# Designing an antibody Fv against an amino-acid acetyltransferase

The target is an amino-acid acetyltransferase from Planctomycetota, possibly a single domain of it.

Target sequence: MPAGIQIRQATPSDAATIHALMRPYVMQRLLLARTEAEVIELTRHGFVAFLMDGEREGRLVGFSAVEIYSPKLAELQCLAVHHEYQGTGVGRALVRQCVERAKNLNVMEVMAISSSEKFLQGCGFEFSLPDQKKALFCQLRPRPKE

Starting Fv, numbered sequentially along each chain: VH: EVQLVESGGGLIQPGGSLRLSCAASGFTFSNYAMSWVRQAPGKGLEWVSVIYRSGNTYYADSVKGRFTISRDNSKNTLYLQMSSLRAEDTAVYYCARRLLGSLDYWGQGTMVTVSS VL: DIQMTQSPFTLSASVGDRVTITCRASQSIDNYLNWYQQKPGKAPKLLIYAASKLESGVPSRFSGSESGTDFTLTISSLQPEDFATYYCQQSFSPLLTFGQGTKVEIK

Backbone model:
Amino acid sequence: MPAGIQIRQATPSDAATIHALMRPYVMQRLLLARTEAEVIELTRHGFVAFLMDGEREGRLVGFSAVEIYSPKLAELQCLAVHHEYQGTGVGRALVRQCVERAKNLNVMEVMAISSSEKFLQGCGFEFSLPDQKKALFCQLRPRPKE
Amino acid sequence: EVQLVESGGGLIQPGGSLRLSCAASGFTFSNYAMSWVRQAPGKGLEWVSVIYRSGNTYYADSVKGRFTISRDNSKNTLYLQMSSLRAEDTAVYYCARRLLGSLDYWGQGTMVTVSS
Amino acid sequence: DIQMTQSPFTLSASVGDRVTITCRASQSIDNYLNWYQQKPGKAPKLLIYAASKLESGVPSRFSGSESGTDFTLTISSLQPEDFATYYCQQSFSPLLTFGQGTKVEIK
Repeated sequence: MPAGIQIRQATPSDAATIHALMRPYVMQRLLLARTEAEVIELTRHGFVAFLMDGEREGRLVGFSAVEIYSPKLAELQCLAVHHEYQGTGVGRALVRQCVERAKNLNVMEVMAISSSEKFLQGCGFEFSLPDQKKALFCQLRPRPKE
Repeated sequence: EVQLVESGGGLIQPGGSLRLSCAASGFTFSNYAMSWVRQAPGKGLEWVSVIYRSGNTYYADSVKGRFTISRDNSKNTLYLQMSSLRAEDTAVYYCARRLLGSLDYWGQGTMVTVSS
Repeated sequence: DIQMTQSPFTLSASVGDRVTITCRASQSIDNYLNWYQQKPGKAPKLLIYAASKLESGVPSRFSGSESGTDFTLTISSLQPEDFATYYCQQSFSPLLTFGQGTKVEIK
């Protein structure tokens, strides 16, 4: 756990700040845009990293969610860390919390769809082997443009 | 009480080098990003550089390649190594604590004059 | 770079006046906008962070608001100690940028 930072479960009242944390990632096309209502729903399955410094206590510096699809599968979603806190272990701590939640719910696997594969491999994620099942996508609607 | 005290300013000729220091106290220095901001006489504020708690650094285009920001967390000290100094670098240089991009505590500044 | 366009550059006002200073960002910066006060010969002082949140110890006559890329600092009833130069600054980018400043002078 990074110094001066703790993690708690997100609440709906965090949604506006989470939306702001995600926005640089959306502008870089690293995350898909979400409405405020969708972000509120993410808080049900998400965690925030926040400052423990008394003068700035409670300010959010990161977010990630884990959606539980079934006893067999969950998905890590919407990892966003404020750029001042990137590379300090905040992202890893959020991912660990999300994985632990899935583990405590007896989910078999957590997947991630991300361009940050080396980071996630350092968090215990692996690519499927060539002889294992693959994820395939059928696009039903055009992706939102910038 | 948060305190930031800059030192190392002075008169230097163009092309010269100078190192600024900022002594920090009253907070856990290693938990914060730190910035340098400068102000030429009679002019507005110009952000110069930042060093994050991760060690990542960023620079304004006007100083990139000539200035190097660094920190020593064991000494609670921020540094700015300036080289290839120009007349337009003449300014008061402020050390500032940075949190989520806001500069919530500032030193009183140290004057750097670059003149032949 | 994200440019911050501040207006007016100079403002003349009397004690008790309502003062409004504006700042426009060249792109969306969400609420990553800060306001600073600077008196002659002194370092700047943070007044408002996150567009609208008052820094500890700042009088309640100061307020900040946002609408899209437009940001406003308001002093509801100007006091003698408020004659100073005010700067907006975006913090959306790692590369901070300041507005040009607004000098508030006695009328």

All structures and binding effects described here are computed, and however reasonable they look, none has been measured.

## Round 1

With heavy-chain Ser54Tyr, the Fv is predicted to bind far worse than the starting design, which remains the current lead. The CDR-H2 serine only grazes the target loop of Gln86, Gly87 and Thr88. The tyrosine variant cannot be placed reliably on the target, perhaps because a ring is too bulky beside this loop.

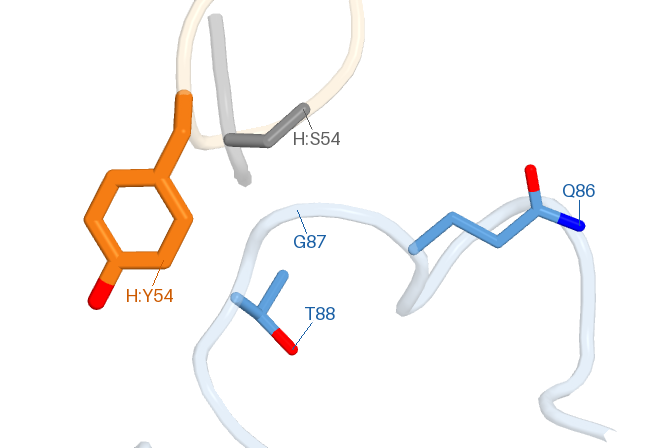
Heavy-chain Ser54Tyr beside target Gln86, Gly87 and Thr88, with the old side chain gray, the new one orange and target residues blue. Only one of the repeated predictions is pictured each time, with dashes for its possible hydrogen bonds; only those that persist from model to model count as bonds in the text.

## Round 2

Heavy-chain Leu99Phe and Gly101Ala are made together in CDR-H3, and predicted affinity falls sharply. In the current lead, Leu99 rests against target Leu51 and Arg56, while the Gly101 backbone hydrogen-bonds to target Glu84. The variant has no dependable binding geometry. Either larger side chain could disturb the loop, and their effects cannot be separated.

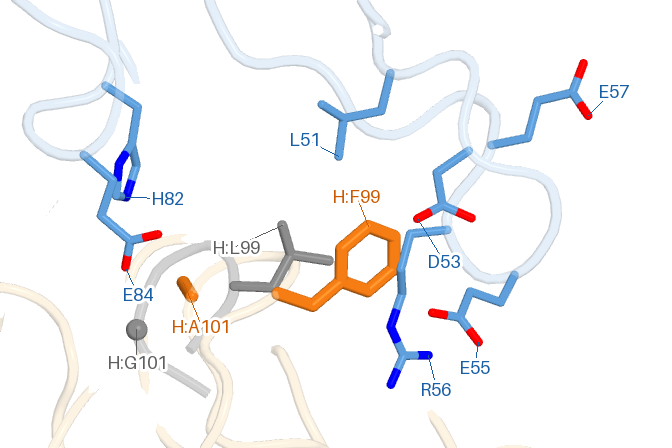
Heavy-chain Leu99Phe and Gly101Ala laid onto the earlier pose, near target Leu51, Arg56 and Glu84.

## Round 3

Heavy-chain Arg98Lys is predicted to bind much worse. The CDR-H3 arginine forms a salt bridge with target Glu84, whereas the lysine variant yields no trustworthy complex. Both residues are positive, so charge alone evidently does not satisfy this site. The shape and hydrogen-bonding pattern of the side-chain tip may matter more.

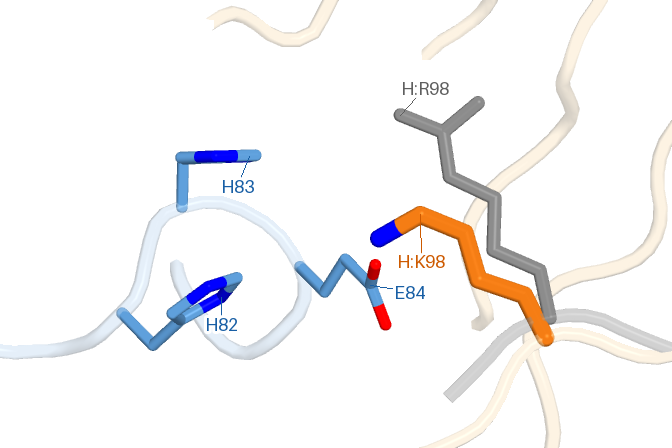
Heavy-chain Arg98Lys laid onto the earlier pose, with target His82, His83 and Glu84.

## Round 4

Combining heavy-chain Asp104Gln with light-chain Asp30Ser raises predicted affinity, and this design becomes the current lead. At the end of CDR-H3, glutamine gives up the aspartate's salt bridge to target Arg56 and only brushes Arg56 and Arg59. In CDR-L1, serine keeps the contact with target Arg23. Heavy-chain Leu99 also gains packing against target Tyr85.

Removing acids near arginines is not an obvious improvement, but a better-seated CDR-H3 may compensate. Neither substitution can be credited alone.

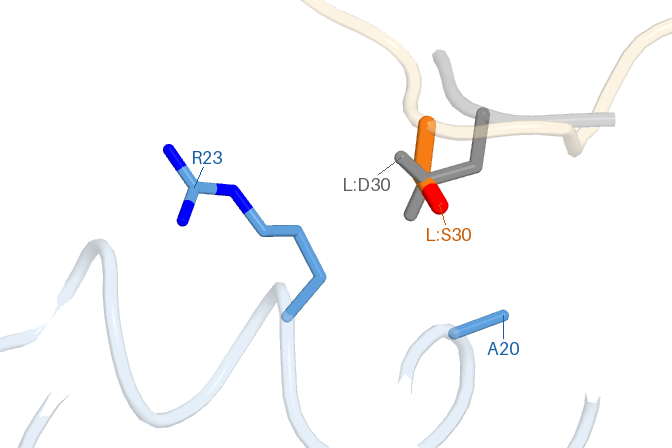
Light-chain Asp30Ser beside target Ala20 and Arg23.

## Round 5

Heavy-chain Arg98Lys, now made in the new lead, again causes a large fall in predicted affinity. Lysine retains the salt bridge to target Glu84 but lacks arginine's packing against it. Heavy-chain Ala33 also loses Glu84, and heavy-chain Tyr32 and Arg53 lose target Asp53 and Thr88, respectively. An intact ion pair appears not to make up for a poorer fit around it.

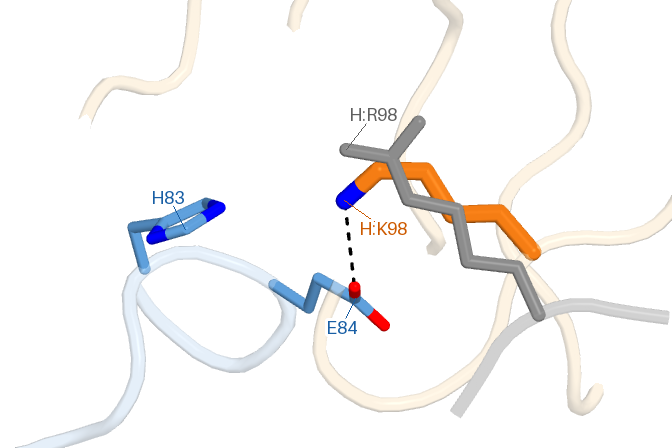
Heavy-chain Arg98Lys with target His83 and Glu84.

## Round 6

The pair of heavy-chain Tyr52Ala and Arg98Gln is predicted to bind far worse. In CDR-H2, Tyr52 hydrogen-bonds to target His83 and lies against His83 and Glu84, while alanine scarcely reaches His83. Gln98 still meets target Glu84, with a hydrogen bond replacing the salt bridge.

Heavy-chain Ser54 gains contacts with target Gln86 and Gly87, but heavy-chain Asn31 and Tyr32 lose some of theirs. Removing the ring plausibly leaves a gap, although this round alone cannot assign the loss.

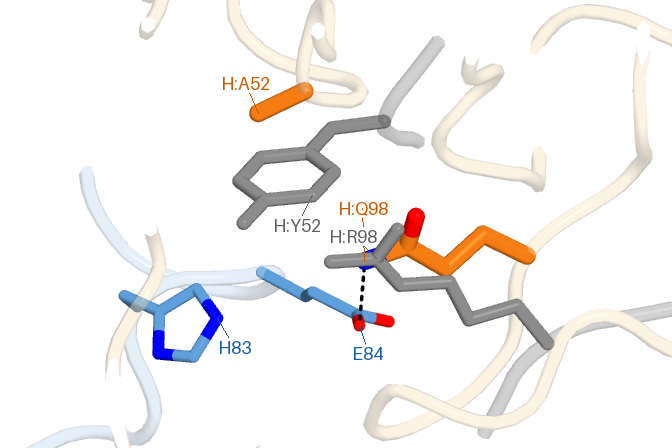
Heavy-chain Tyr52Ala and Arg98Gln with target His83 and Glu84.

## Round 7

Heavy-chain Leu99Val and Gln104Asp leave predicted affinity about the same, and the current lead is kept. Asp104 restores the salt bridge to target Arg56. The shorter Val99 also touches Arg56, but gives up leucine's packing against target Arg59 and Tyr85. Hydrogen bonds from heavy-chain Asn31 to target Tyr85 and from light-chain Phe92 to target His83 disappear too. Gains and losses may simply cancel.

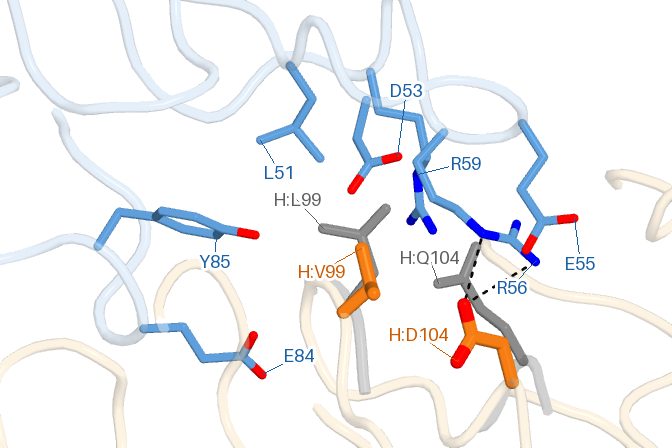
Heavy-chain Leu99Val and Gln104Asp near target Arg56, Arg59 and Tyr85.

## Round 8

Predicted affinity drops steeply with heavy-chain Ser54Asp and light-chain Tyr49Trp. Asp54, like serine, makes only glancing contact with target Gln86 and Gly87. The framework residue Tyr49 lies against target Arg56 and Arg59, but tryptophan keeps only Arg59. Heavy-chain Asn31 and Leu99 both lose contacts with target Tyr85. The added charge or the wider ring could be shifting the Fv.

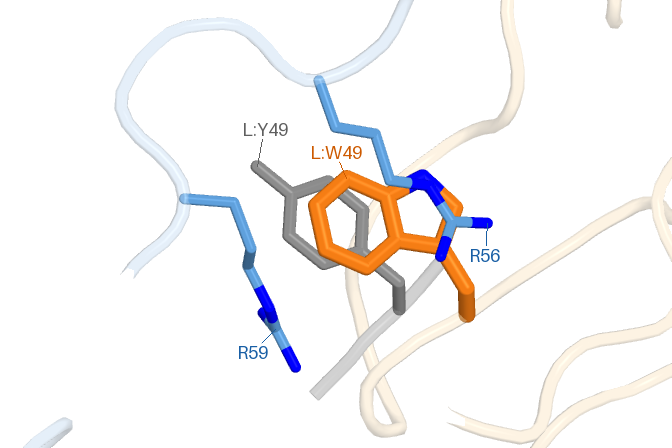
Light-chain Tyr49Trp beside target Arg56 and Arg59.

## Round 9

Heavy-chain Arg98Gln on its own is predicted to bind better and is carried forward as the current lead. Glutamine keeps the packing against target Glu84 and exchanges the salt bridge for a hydrogen bond. The neighbouring Leu99 gains a backbone hydrogen bond to target Arg59, though a few contacts elsewhere lapse, including heavy-chain Arg97 with target Glu55.

A neutral amide may supply a good polar fit at a lower desolvation cost than a charged group. This design differs from the round 6 variant only by keeping Tyr52, so that earlier loss can now be traced to Tyr52Ala.

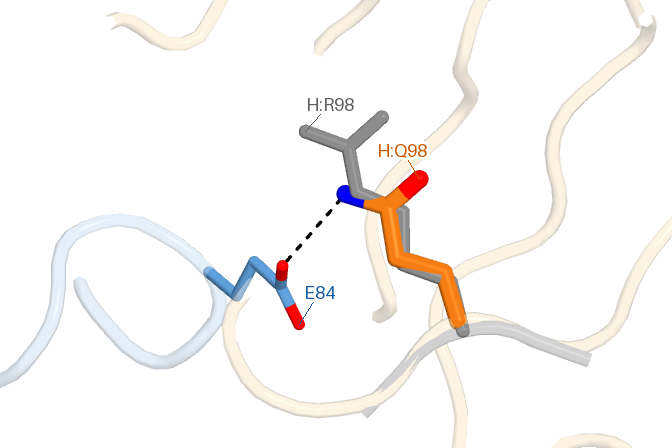
Heavy-chain Arg98Gln beside target Glu84.

## Round 10

When heavy-chain Asn31Arg is paired with light-chain Gln27Phe, predicted affinity falls. In CDR-H1, Asn31 touches target Leu51 and makes a backbone hydrogen bond to target Tyr85. Arginine trades these for contact with target Ala3 and a salt bridge to target Asp53. In CDR-L1, Phe27 packs against target Met27, which glutamine hardly reached.

Meanwhile, heavy-chain Tyr32 loses target Leu51 and heavy-chain Leu99 loses target Arg59. The new contacts seem to be worth less than those displaced.

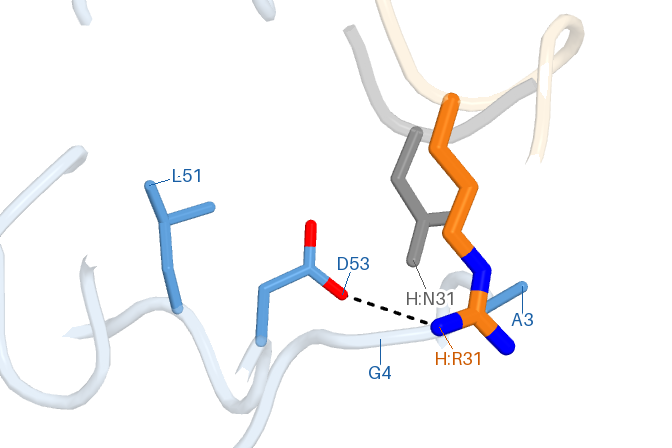
Heavy-chain Asn31Arg near target Ala3, Leu51 and Asp53.

## Round 11

A variant carrying heavy-chain Tyr52Phe and Ser102Asp is predicted to bind worse. Phenylalanine preserves the ring's contacts with target His83 and Glu84. In CDR-H3, Ser102 only skims target Arg59, whereas aspartate forms salt bridges with Arg56 and Arg59. However, heavy-chain Asn31 and Tyr32 lose target Leu51, and Asn31 loses its bond to target Tyr85. The ion pairs may pull the Fv out of position, though an effect of the missing hydroxyl cannot be excluded.

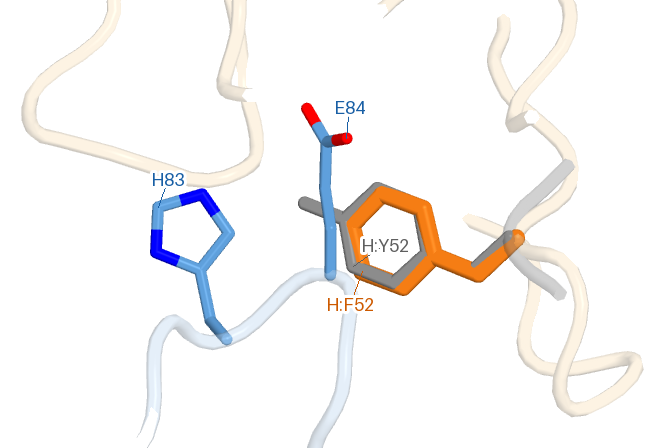
Heavy-chain Tyr52Phe with target His83 and Glu84.

## Round 12

Light-chain Ser30Leu lowers predicted affinity greatly. Both side chains touch Arg23 on the target helix, but with leucine present, light-chain Tyr32 loses target Pro24 and heavy-chain Asn31 loses target Leu51. A branched hydrophobic group may sit poorly at this polar spot, although the contact changes are modest for so large an effect.

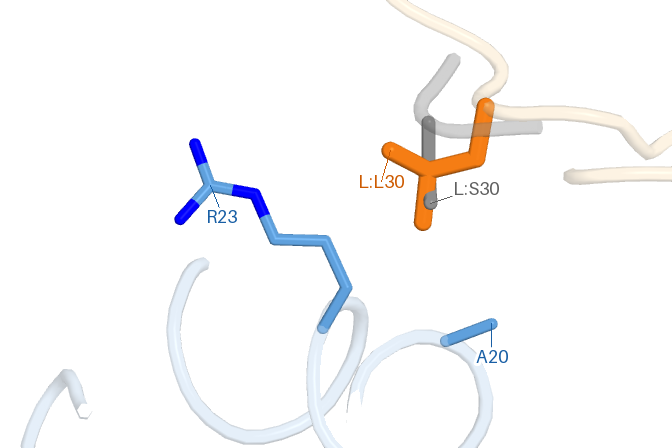
Light-chain Ser30Leu beside target Ala20 and Arg23.

## Round 13

With heavy-chain Leu99Lys, the Fv is predicted to bind far worse. Leucine packs against target Arg59 and Tyr85, and its backbone hydrogen-bonds to Arg59. No convincing pose emerges for the lysine variant. A likely reason is that it brings a positive charge into a hydrophobic contact right beside an arginine.

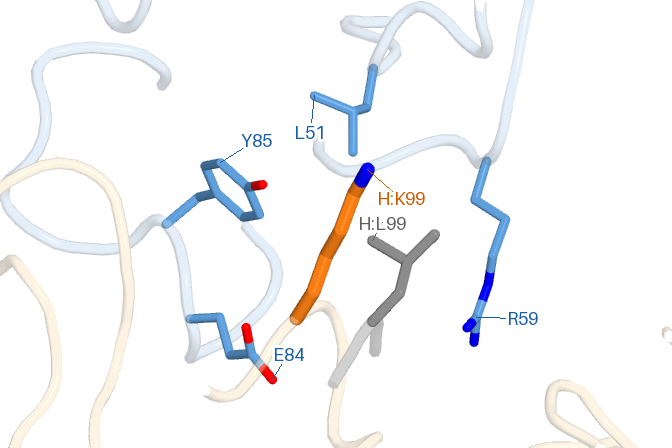
Heavy-chain Leu99Lys near target Leu51, Arg59, Glu84 and Tyr85.

## Round 14

Light-chain Ser30Tyr and Ser91Tyr together bring a large drop in predicted affinity. Tyr30 keeps target Arg23, adds packing with target His19 and Ala20, and hydrogen-bonds to His19. In CDR-L3, Ser91 is only in marginal contact with target His83, and tyrosine does little more than brush His83 and Arg59.

Across the interface, heavy-chain Asn31 and Tyr32 again lose target Leu51, and the bond from Asn31 to target Tyr85 breaks. Extra light-chain bulk may be levering CDR-H1 away.

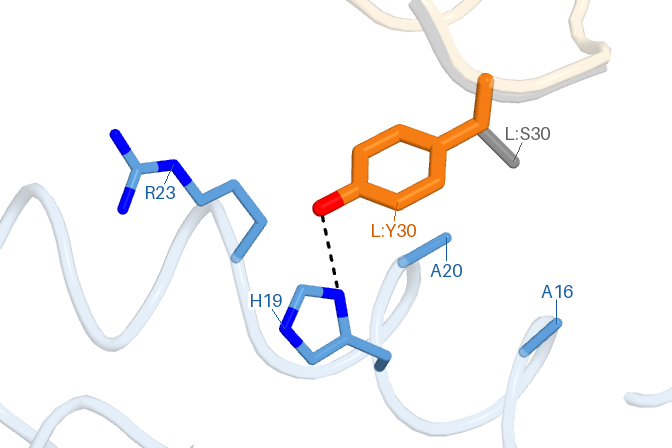
Light-chain Ser30Tyr, with the old binder laid onto the new pose, near target His19, Ala20 and Arg23.

## Round 15

Predicted affinity falls with light-chain Tyr32Gln. This CDR-L1 tyrosine lies against Ala20 and Pro24 of the target helix and hydrogen-bonds to the Ala20 backbone. Glutamine loses all of this and only grazes target His82, while heavy-chain Leu99 loses its hydrogen bond to target Arg59. The flexible amide apparently cannot replace the ring's reach and flat surface.

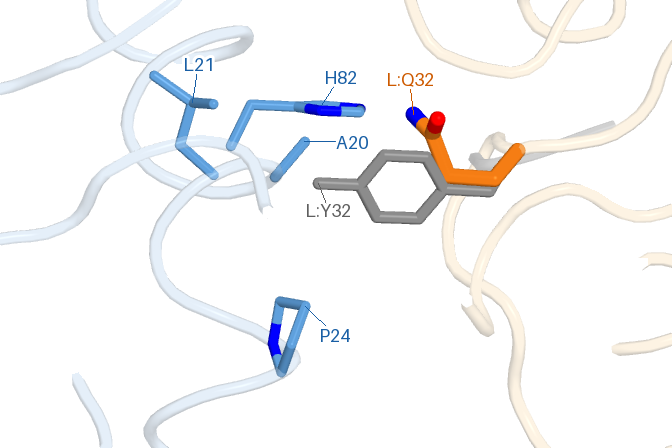
Light-chain Tyr32Gln near target Ala20, Pro24 and His82.

## Round 16

Heavy-chain Asn31Arg and Leu100Val give a design that is predicted to bind much worse. In the current lead, Asn31 contacts target Leu51 and Tyr85. The CDR-H3 residue Leu100 nestles among target Arg59, His82 and Tyr85, with its backbone bonded to target Glu84. The variant's placement is too uncertain to show new contacts. Valine may underfill the site, but Arg31 also featured in the loss of round 10, so either could be responsible.

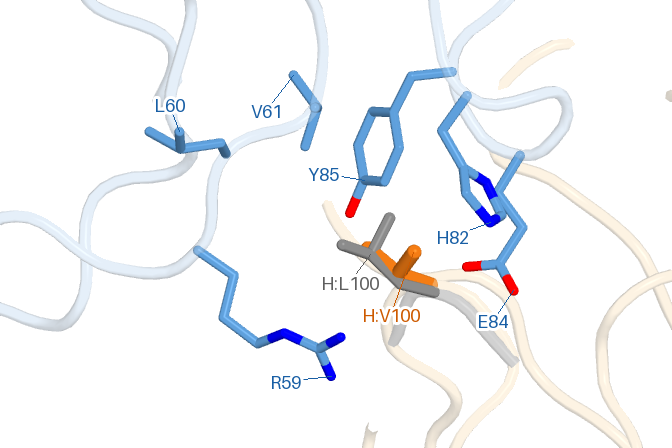
Heavy-chain Leu100Val laid onto the earlier pose, near target Arg59, His82, Glu84 and Tyr85.

## Round 17

Light-chain Ser91Leu sends predicted affinity far down. Serine has only slight contact with target His83, and the leucine variant has no reliable pose, so target contacts do not explain the result. Since tyrosine here was also part of a large loss, this position may need a small residue to preserve the arrangement of the Fv's own loops.

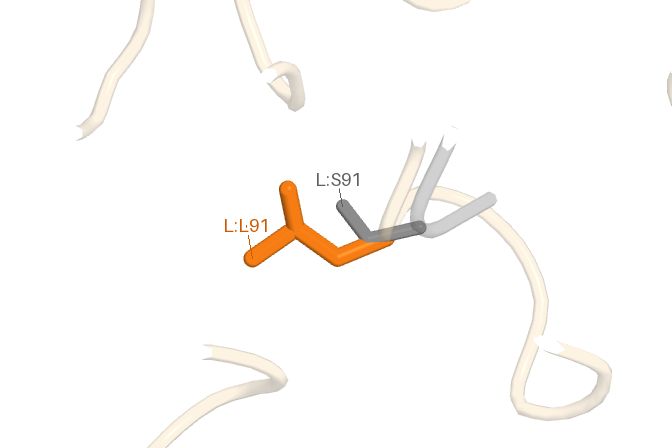
Light-chain Ser91Leu, with no target residue close enough to be drawn.

## The final design

The best design is the lead from round 9, which carries heavy-chain Arg98Gln and Asp104Gln and light-chain Asp30Ser. It is predicted to bind far better than the starting Fv, and its interface is modelled with confidence.

Final sequence: VH: EVQLVESGGGLIQPGGSLRLSCAASGFTFSNYAMSWVRQAPGKGLEWVSVIYRSGNTYYADSVKGRFTISRDNSKNTLYLQMSSLRAEDTAVYYCARQLLGSLQYWGQGTMVTVSS VL: DIQMTQSPFTLSASVGDRVTITCRASQSISNYLNWYQQKPGKAPKLLIYAASKLESGVPSRFSGSESGTDFTLTISSLQPEDFATYYCQQSFSPLLTFGQGTKVEIK

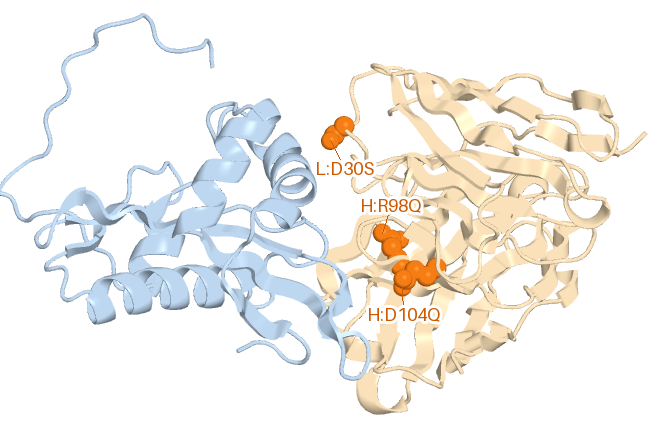
The whole final complex, with the target pale blue, the binder pale orange and side chains that differ from the start as orange spheres.

## What this target wants from a binder

The predictions favor a close fit around the target loop from His82 to Tyr85. Target Glu84 is central, accepting hydrogen bonds from heavy-chain Gln98 and the backbones of Leu100 and Gly101. At heavy-chain 98, glutamine is preferred to arginine, and arginine to lysine. Heavy-chain 52 needs a ring against target His83 and Glu84, with tyrosine the best supported. Leucines at heavy-chain 99 and 100 provide medium-sized hydrophobic surfaces against target Arg59 and Tyr85.

On the target helix, the predictions favor light-chain Tyr32 against Ala20 and Pro24, and a small polar residue at light-chain 30 beside Arg23. Light-chain Phe92 also covers this helix, though it is never varied. Heavy-chain Asn31 and Tyr32 hold another edge at target Leu51, and their contacts often vanish in designs predicted to bind worse.

The changes to avoid are bulk at heavy-chain 54 or light-chain 30 and 91, and lysine at heavy-chain 98 or 99. Salt bridges deserve caution, since no variant that adds one improves predicted affinity, and both improvements give one up. The modelled interface rewards keeping the central packing and backbone hydrogen bonds more than adding contacts at its rim.